# Tuning a nanobody against a Gemmatimonadota protein

The target is a carboxypeptidase-like regulatory domain-containing protein from a Gemmatimonadota bacterium, or possibly one domain of it.

Target sequence: MIRDWLRGAFRASLTTAGLTLLAVGPLFGQASTGKIQGRVTDAGTGAPVSGAQVLVDGSTLGNLTNDQGFYFINEVPAGLQNVRAQFIGYRPFVIEGQRILAGQTTTLNFELEQTAV

Starting nanobody (VHH): QVKLQESGGGLVQPGESLTLSCAVSVRSLSLYSLGWYRQAPGKQREMVASISRGGSTIYLDSVKGRFTVSRDNTKNTVKLQMNSLKPEDTAIYYCNAILPSGGNLLFYWGQGTQVTVSS

This is the structural model for those sequences.
Amino acid sequence: MIRDWLRGAFRASLTTAGLTLLAVGPLFGQASTGKIQGRVTDAGTGAPVSGAQVLVDGSTLGNLTNDQGFYFINEVPAGLQNVRAQFIGYRPFVIEGQRILAGQTTTLNFELEQTAV
Amino acid sequence: QVKLQESGGGLVQPGESLTLSCAVSVRSLSLYSLGWYRQAPGKQREMVASISRGGSTIYLDSVKGRFTVSRDNTKNTVKLQMNSLKPEDTAIYYCNAILPSGGNLLFYWGQGTQVTVSS
Repeated sequence: MIRDWLRGAFRASLTTAGLTLLAVGPLFGQASTGKIQGRVTDAGTGAPVSGAQVLVDGSTLGNLTNDQGFYFINEVPAGLQNVRAQFIGYRPFVIEGQRILAGQTTTLNFELEQTAV
Repeated sequence: QVKLQESGGGLVQPGESLTLSCAVSVRSLSLYSLGWYRQAPGKQREMVASISRGGSTIYLDSVKGRFTVSRDNTKNTVKLQMNSLKPEDTAIYYCNAILPSGGNLLFYWGQGTQVTVSS
């Protein structure tokens, strides 16, 4: 009597444990970094600024804008970051205290002012 | 780590010349784009000159024709020849190196060297 019922309950327990292990699926929440993307434009003309540098201050991370003024930076540490855009002939601009969320892409756009003559 | 060390700054008279040099502690400088920036008192740091991995150069309009950037990949150095110096060229000059890595660029900076052009 006891053998058959105990084996049945034991099998149900193993099935539950097995499903629990399989439910540990993709671990997207393990990322400690996010991405930044956006565009850099001339504040006066609205034209794209190609080759502009976009930097994450306090780190070595950055990138350049393409011919359409777009950029991206991968693997930016999550948390508050200061992000700087700069280019020859333009006044640099810093967005301070930008929150970067792990596993997400943050869009930051810059409008740079040309330096006075 | 990548280390950049500027040298050649100093006090000069208007119209004189200086050559800045930057030693870049890397295995192969040919992998890097290089540049010079400056920061005058009370101003933000601005790009002065850059030189690509292929040797293409870009200059700030106010220094074009007076300043020349060059690189020596065998000596791991980048130089800025500054001719016809003016009081408005007074600043701390910074060397910069840029390395592509993992879809990003990695930016490395020197400590800077003071250039003072007396009035």

Numbering runs sequentially along each chain and follows no antibody scheme. All structures here are predicted, and every binding outcome is computed from them, not measured.

The site spans target strand residues, including Q53, L55, L61 to L64, I73 and N74, and loop residues such as T60, I88 and P92. The nanobody's third binding loop, CDR3, pairs backbone to backbone with target T60 and G62. Its CDR2 residue I58 and framework residues M47 and L60 gather around target I88.

## 1. N96L

The first mutation is N96L in CDR3, where the asparagine makes no lasting contact with the target. The change is predicted to be roughly neutral for binding, so the starting design stays.

The leucine grazes target Q53, and binder Y37 gains packing and a hydrogen bond with target Q86. Extra contacts do not always make a better design.

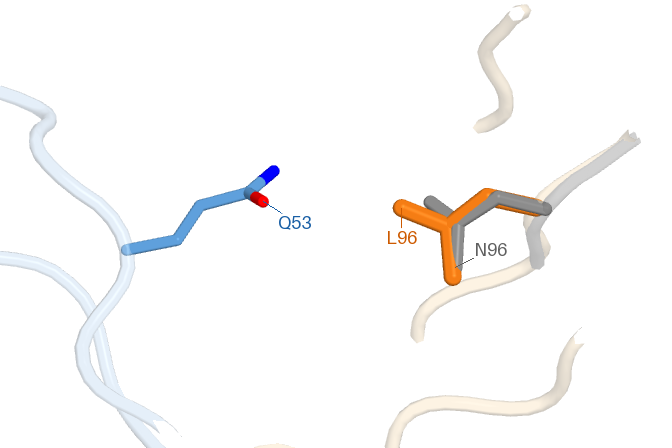
N96L beside target Q53, with the old side chain gray, the new one orange and target residues blue. Dashes in these pictures mark polar contacts in a single prediction; the text follows the consensus of the predictions, so the two can differ.

## 2. G103K/L105H/L106N/F107Y

These mutations all lie in CDR3. The G103 backbone hydrogen-bonds to target N63, L105 lies against target N63 and L64, L106 meets target T60, and F107 covers target Q53, L55 and G62. Carrying G103K/L105H/L106N/F107Y, the nanobody is predicted to bind far more weakly than the starting design.

No reliable bound arrangement emerges. Making three hydrophobic side chains more polar may be costly, but no single mutation can be blamed.

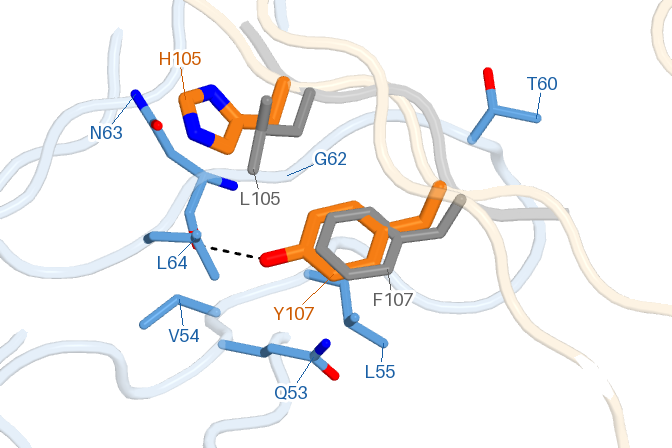
F107Y and L105H with target Q53, L55, T60 and G62 to L64.

## 3. L105A

L105A trims the CDR3 leucine that touches target N63 and L64 and pairs its backbone with target G62. The mutant's predicted affinity increases, and it becomes the best design so far.

Alanine keeps the backbone bond and the contact with target N63 but gives up target L64. Binder F107 now also reaches target N63. A smaller side chain may let the loop settle more comfortably against the strand.

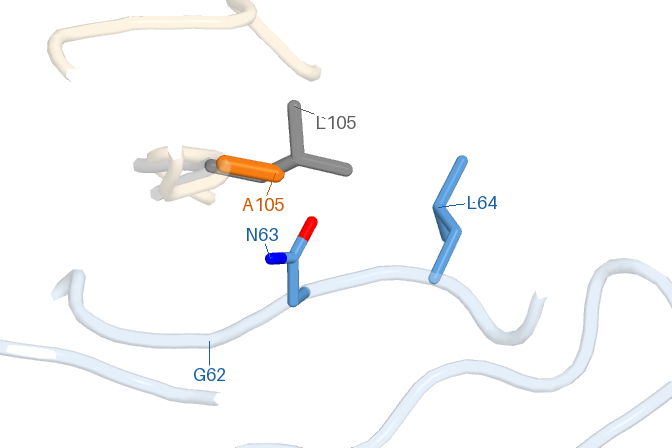
L105A with target G62, N63 and L64.

## 4. I58M/N104T/L106R/F107Y

Binder I58 touches target I88, while N104 rests on target I73 and N74 and hydrogen-bonds to the latter's backbone. L106 and F107 sit around target T60. For I58M/N104T/L106R/F107Y, the computed result is a large loss of binding relative to the best design so far.

The model cannot place this mutant with confidence. It shares F107Y with mutant 2, which makes the added hydroxyl a suspect, though neither mutant isolates it.

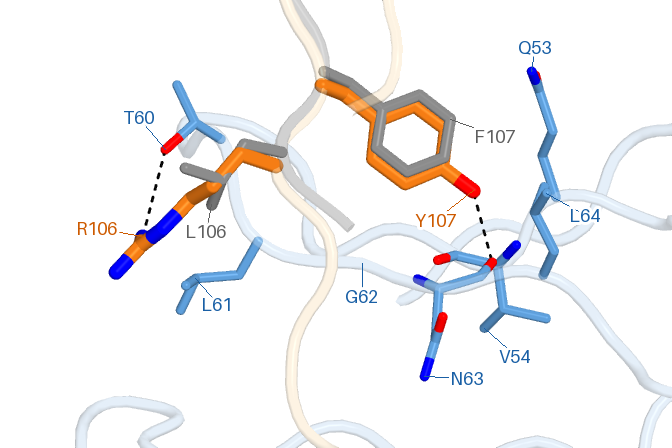
F107Y and L106R with target Q53, V54 and T60 to L64.

## 5. F107T

F107T puts a small polar side chain in place of the CDR3 ring that spans target Q53, L55, G62 and N63. Modelled binding trails far behind that of the best design so far.

Threonine keeps the backbone bond to target T60, touches target L55 and hydrogen-bonds to target Q53, but the rest of the packing goes. The new bond apparently cannot replace the ring's broad coverage.

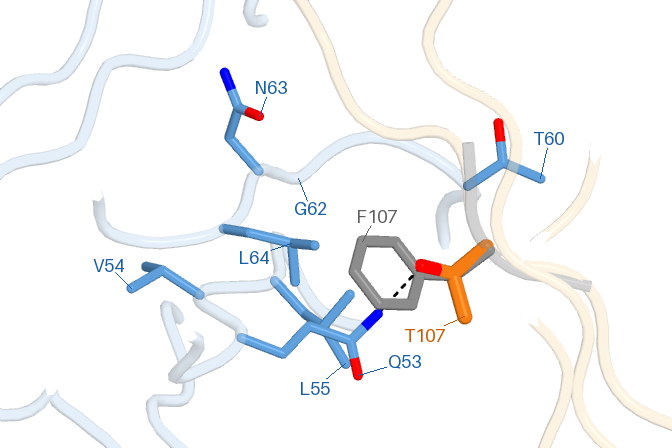
F107T with target Q53, L55, T60, G62 and N63.

## 6. Y32L

Y32L replaces a CDR1 tyrosine that has no stable contact with the target. Per the model, it probably leaves recognition intact, and it is not carried forward.

The leucine also stays clear of the target, which likely explains the tolerance. Binder Y37 again gains a hydrogen bond to target Q86 without evident benefit.

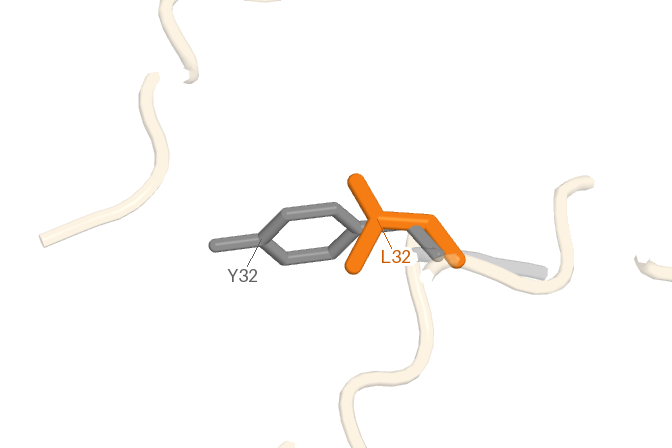
Y32L, with no target residue near enough to draw.

## 7. F107M

F107M swaps the ring over target Q53, L55, G62 and N63 for a flexible hydrophobic chain. The change is predicted to hurt binding severely.

The complex is too uncertain for its contacts to be read. Hydrophobicity alone seems insufficient here, and the flat, rigid shape of phenylalanine may matter too.

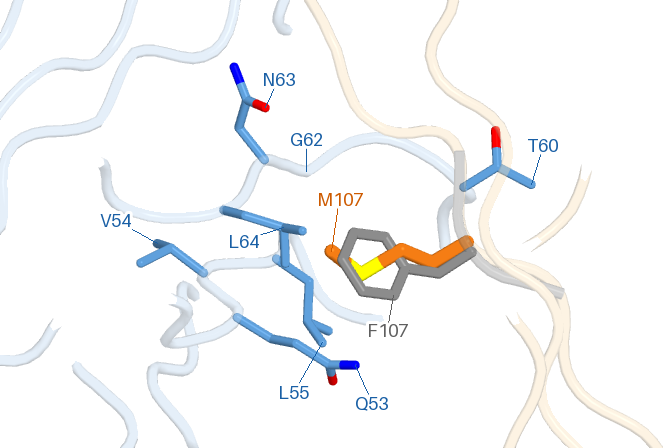
F107M with target Q53, L55, T60, G62 and N63.

## 8. A105G

A105G removes the methyl group from the CDR3 alanine, which touches target N63 and pairs with the backbone of target G62. With this mutation, the nanobody is expected to be a much weaker binder than the best design so far.

No dependable binding geometry is found. Glycine can form the same backbone bonds in principle, but its flexibility may loosen the extended shape that pairing needs. The benefit of shrinking this residue seems to stop at alanine.

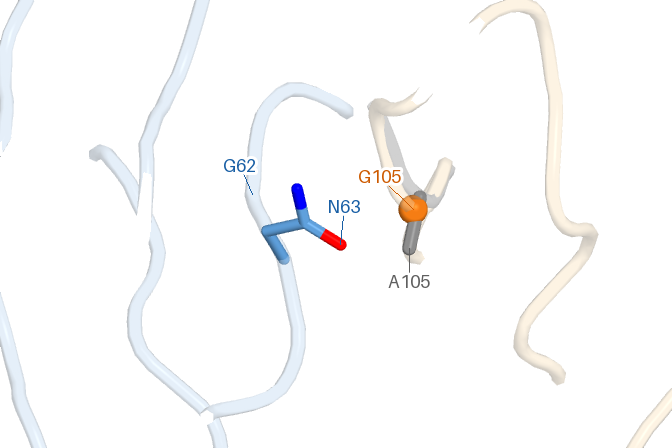
A105G with target G62 and N63.

## 9. I58T/G103F/N104G/A105I

This mutant alters I58, the CDR2 partner of target I88, along with G103, N104 and A105, which together hold target G62, N63, I73 and N74. The predicted affinity of I58T/G103F/N104G/A105I falls sharply.

Its position on the target is unresolved. Added bulk at binder positions 103 and 105 and the lost asparagine could each contribute, but their effects cannot be separated.

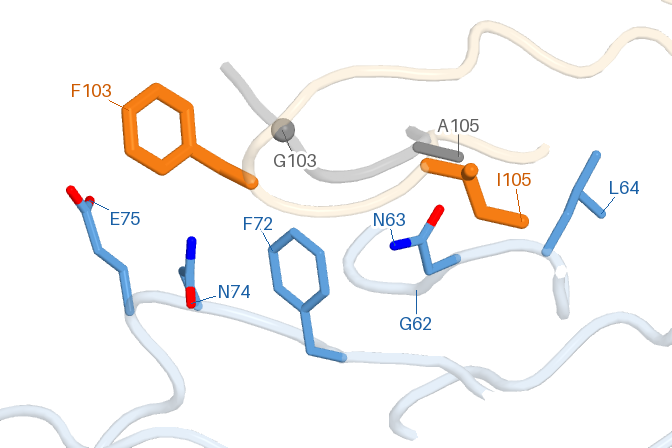
A105I and G103F with target G62 to L64, F72, N74 and E75.

## 10. I58S

I58S puts a small polar residue where the CDR2 isoleucine leans on target I88. In computed binding, the result is approximate parity with the best design so far, which stays in place.

Serine only brushes target I88, so the isoleucine's packing looks dispensable, perhaps because binder M47 and L60 also cover that residue.

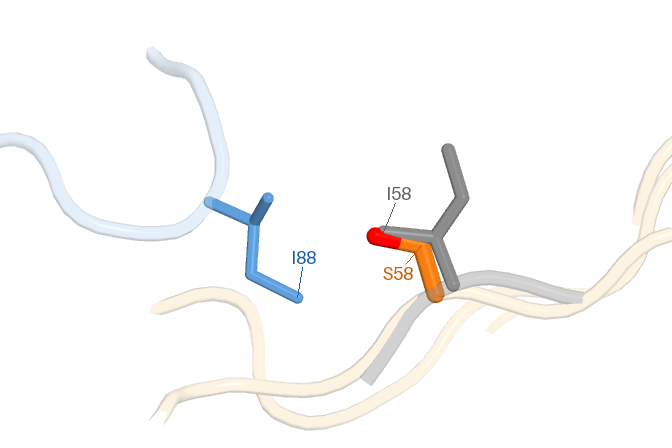
I58S with target I88.

## 11. G103Y

G103Y adds a large ring to the CDR3 glycine whose backbone hydrogen-bonds to target N63. Predicted binding falls far short of that of the best design so far.

Tyrosine keeps that bond and adds packing and hydrogen bonds with target N74 and E75, while binder N104 loses target I73. The added contacts do not explain the loss. Glycine may permit a loop shape that seats its neighbour well.

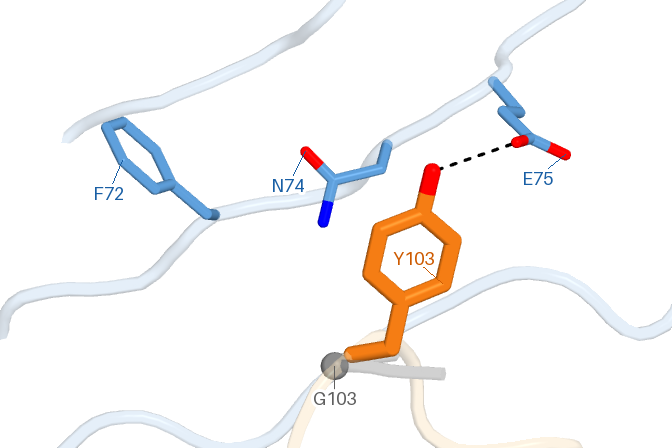
G103Y with target F72, N74 and E75.

## 12. L31I/Y32L/I58L/N96L

Of the binder residues changed in L31I/Y32L/I58L/N96L, only I58 has a steady partner, target I88. Per the model, the combination probably enhances recognition, and it becomes the best design so far, with L105A retained.

Binder L58 reaches target F87 as well as I88, L96 skims target Q53, and the CDR1 pair stays off the interface. Binder Y37 engages target Q86, and binder L106 gains target L61. Wider hydrophobic coverage by L58 is a plausible contributor, since Y32L and N96L were each about neutral earlier, but the gain can only be credited to the set.

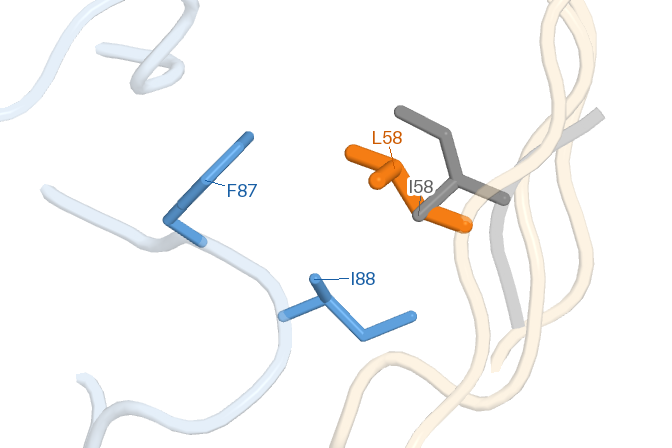
I58L with target F87 and I88.

## 13. F107H

F107H substitutes a smaller, polar aromatic ring for the one covering target Q53, L55, G62 and N63. The change greatly hurts predicted binding.

Histidine retains only the packing with target L55 and the backbone bond to target T60. This patch appears to need a ring's size and nonpolar surface as well as its flatness.

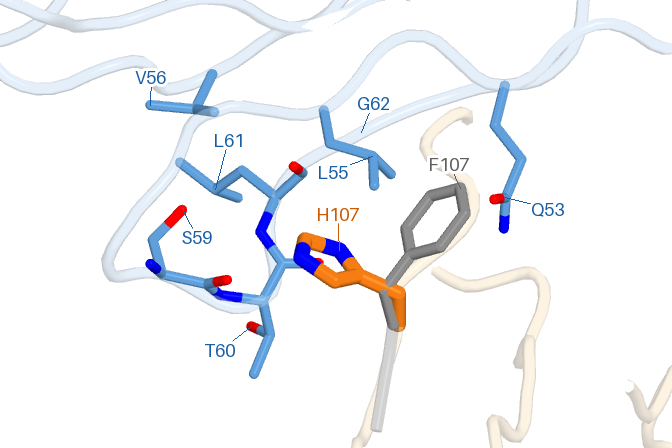
F107H with target Q53, L55 and T60 to G62.

## 14. Y59T

Y59T shortens a CDR2 tyrosine that makes only glancing contact with target I88. Carrying it, the nanobody is predicted to bind more strongly, and this mutant becomes the best design so far.

Threonine's contact with target I88 is just as marginal, so the contacts do not explain the gain.

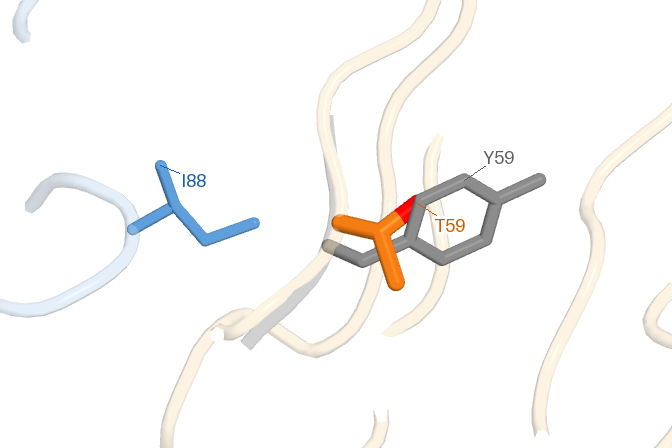
Y59T with target I88.

## 15. A105Y

A105Y enlarges the CDR3 alanine, whose steady contact is now just its backbone bond to target G62. The mutant's modelled affinity decreases.

Tyrosine keeps that bond and lies against target N63 and L64, as the original leucine did, while binder M47 loses target F87. Bulk here may shift the nanobody's seating at a cost elsewhere, which would also fit alanine's advantage over leucine.

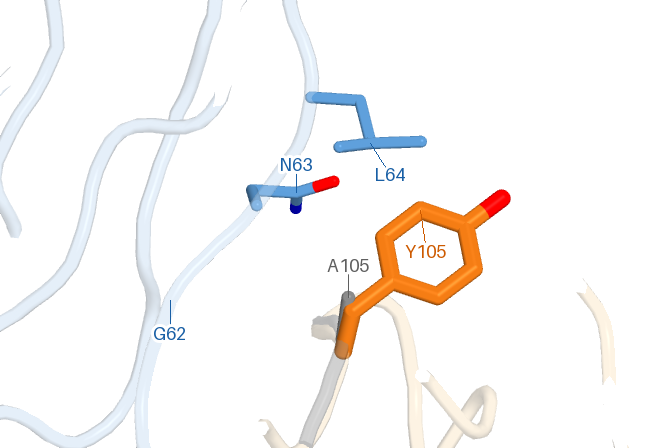
A105Y with target G62, N63 and L64.

## 16. L96F/A105Q/F107V/Y108I

In CDR3, L96 lightly touches target Q53, A105 and F107 pair with the target backbone, and Y108 rests on target T60. For L96F/A105Q/F107V/Y108I, the predicted result is a heavy loss of binding relative to the best design so far.

No trustworthy complex is obtained. Given the single mutants at binder position 107, losing that ring could be enough, though the other mutations may add to the damage.

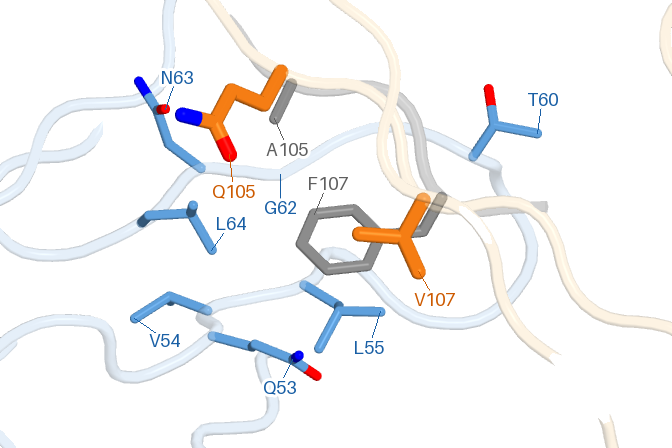
F107V and A105Q laid onto the earlier design's pose, with target Q53, L55, T60 and G62 to L64.

## 17. Y108V

Y108V replaces the CDR3 tyrosine resting on target T60 with a short, branched residue. Computed binding trails that of the best design so far.

Valine makes no lasting target contact. Binder Q44 also loses target P92, and binder L106 loses target L61, suggesting that the tyrosine helps steady the wider interface.

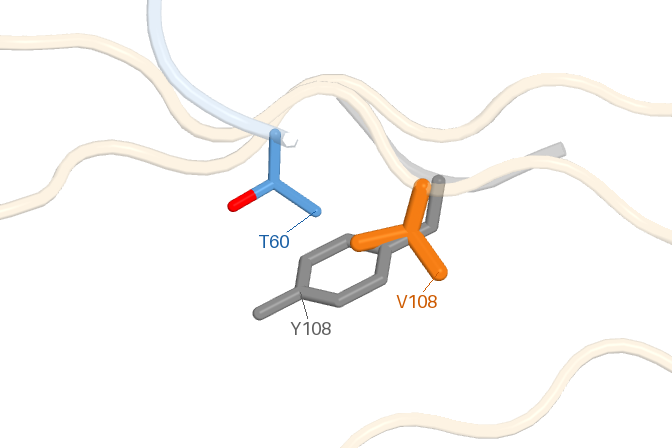
Y108V with target T60.

## 18. F107N

F107N puts a small amide where the ring covers target Q53, L55, G62 and N63. Per the model, it probably impairs recognition severely.

Asparagine keeps target L55 and the backbone pairing with target T60, and adds a hydrogen bond to that backbone. The ring's other packing disappears, and contacts shift elsewhere: binder G102 and A105 gain some, while M47, I98 and N104 lose some. As with threonine, polar bonds seem a poor substitute for a broad nonpolar face.

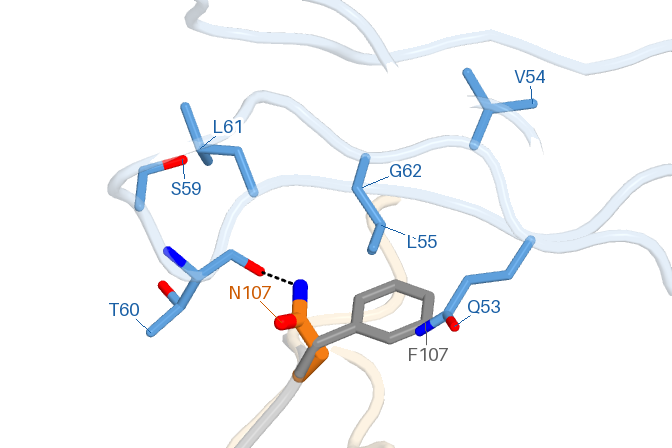
F107N with target Q53, L55 and T60 to G62.

## The best design and what this target wants

The best design overall is mutant 14, which carries L31I/Y32L/I58L/Y59T/N96L/L105A. It is predicted to bind far better than the starting nanobody, and its interface is modelled with confidence.

Final sequence: QVKLQESGGGLVQPGESLTLSCAVSVRSLSILSLGWYRQAPGKQREMVASISRGGSTLTLDSVKGRFTVSRDNTKNTVKLQMNSLKPEDTAIYYCLAILPSGGNALFYWGQGTQVTVSS

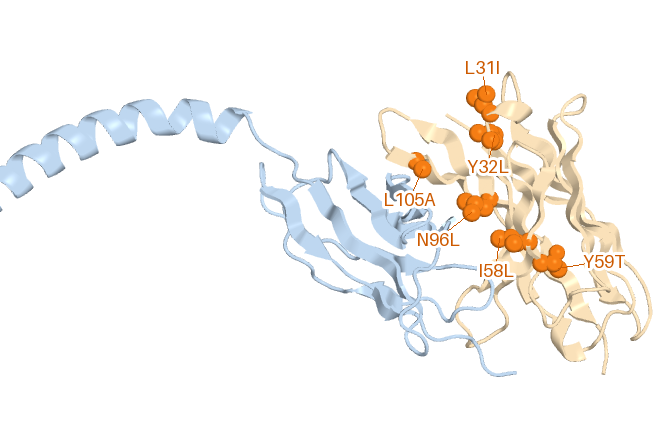
The final complex, with the target pale blue, the binder pale orange and side chains that differ from the start as orange spheres.

The predictions favor a CDR3 that pairs its backbone with target G62 and T60 through binder positions 105 and 107. The clearest preference is for phenylalanine at 107, spread across target Q53, L55, G62 and N63. Alanine does best at binder position 105, apparently by being small without being too flexible. Glycine is preferred to tyrosine at 103, and tyrosine to valine at 108. Binder N104 and L106 extend the contact along the target's strands, though neither is tested alone.

A second, hydrophobic patch joins binder M47, L58 and L60 to target F87 and I88. Position 58 tolerates serine, and leucine belongs to a favorable combination. Threonine is favored over tyrosine at binder position 59 for reasons the contacts leave open. In the framework, Y37 hydrogen-bonds to target Q53 and Q86, while R45 lies near the like-charged target R84, an untested possible liability.

The predictions argue against replacing binder F107 with smaller, polar or flexible residues, adding bulk at 103 or 105, putting glycine at 105, and shortening Y108. Against this target, they favor preserving the fit of CDR3 over adding hydrogen bonds.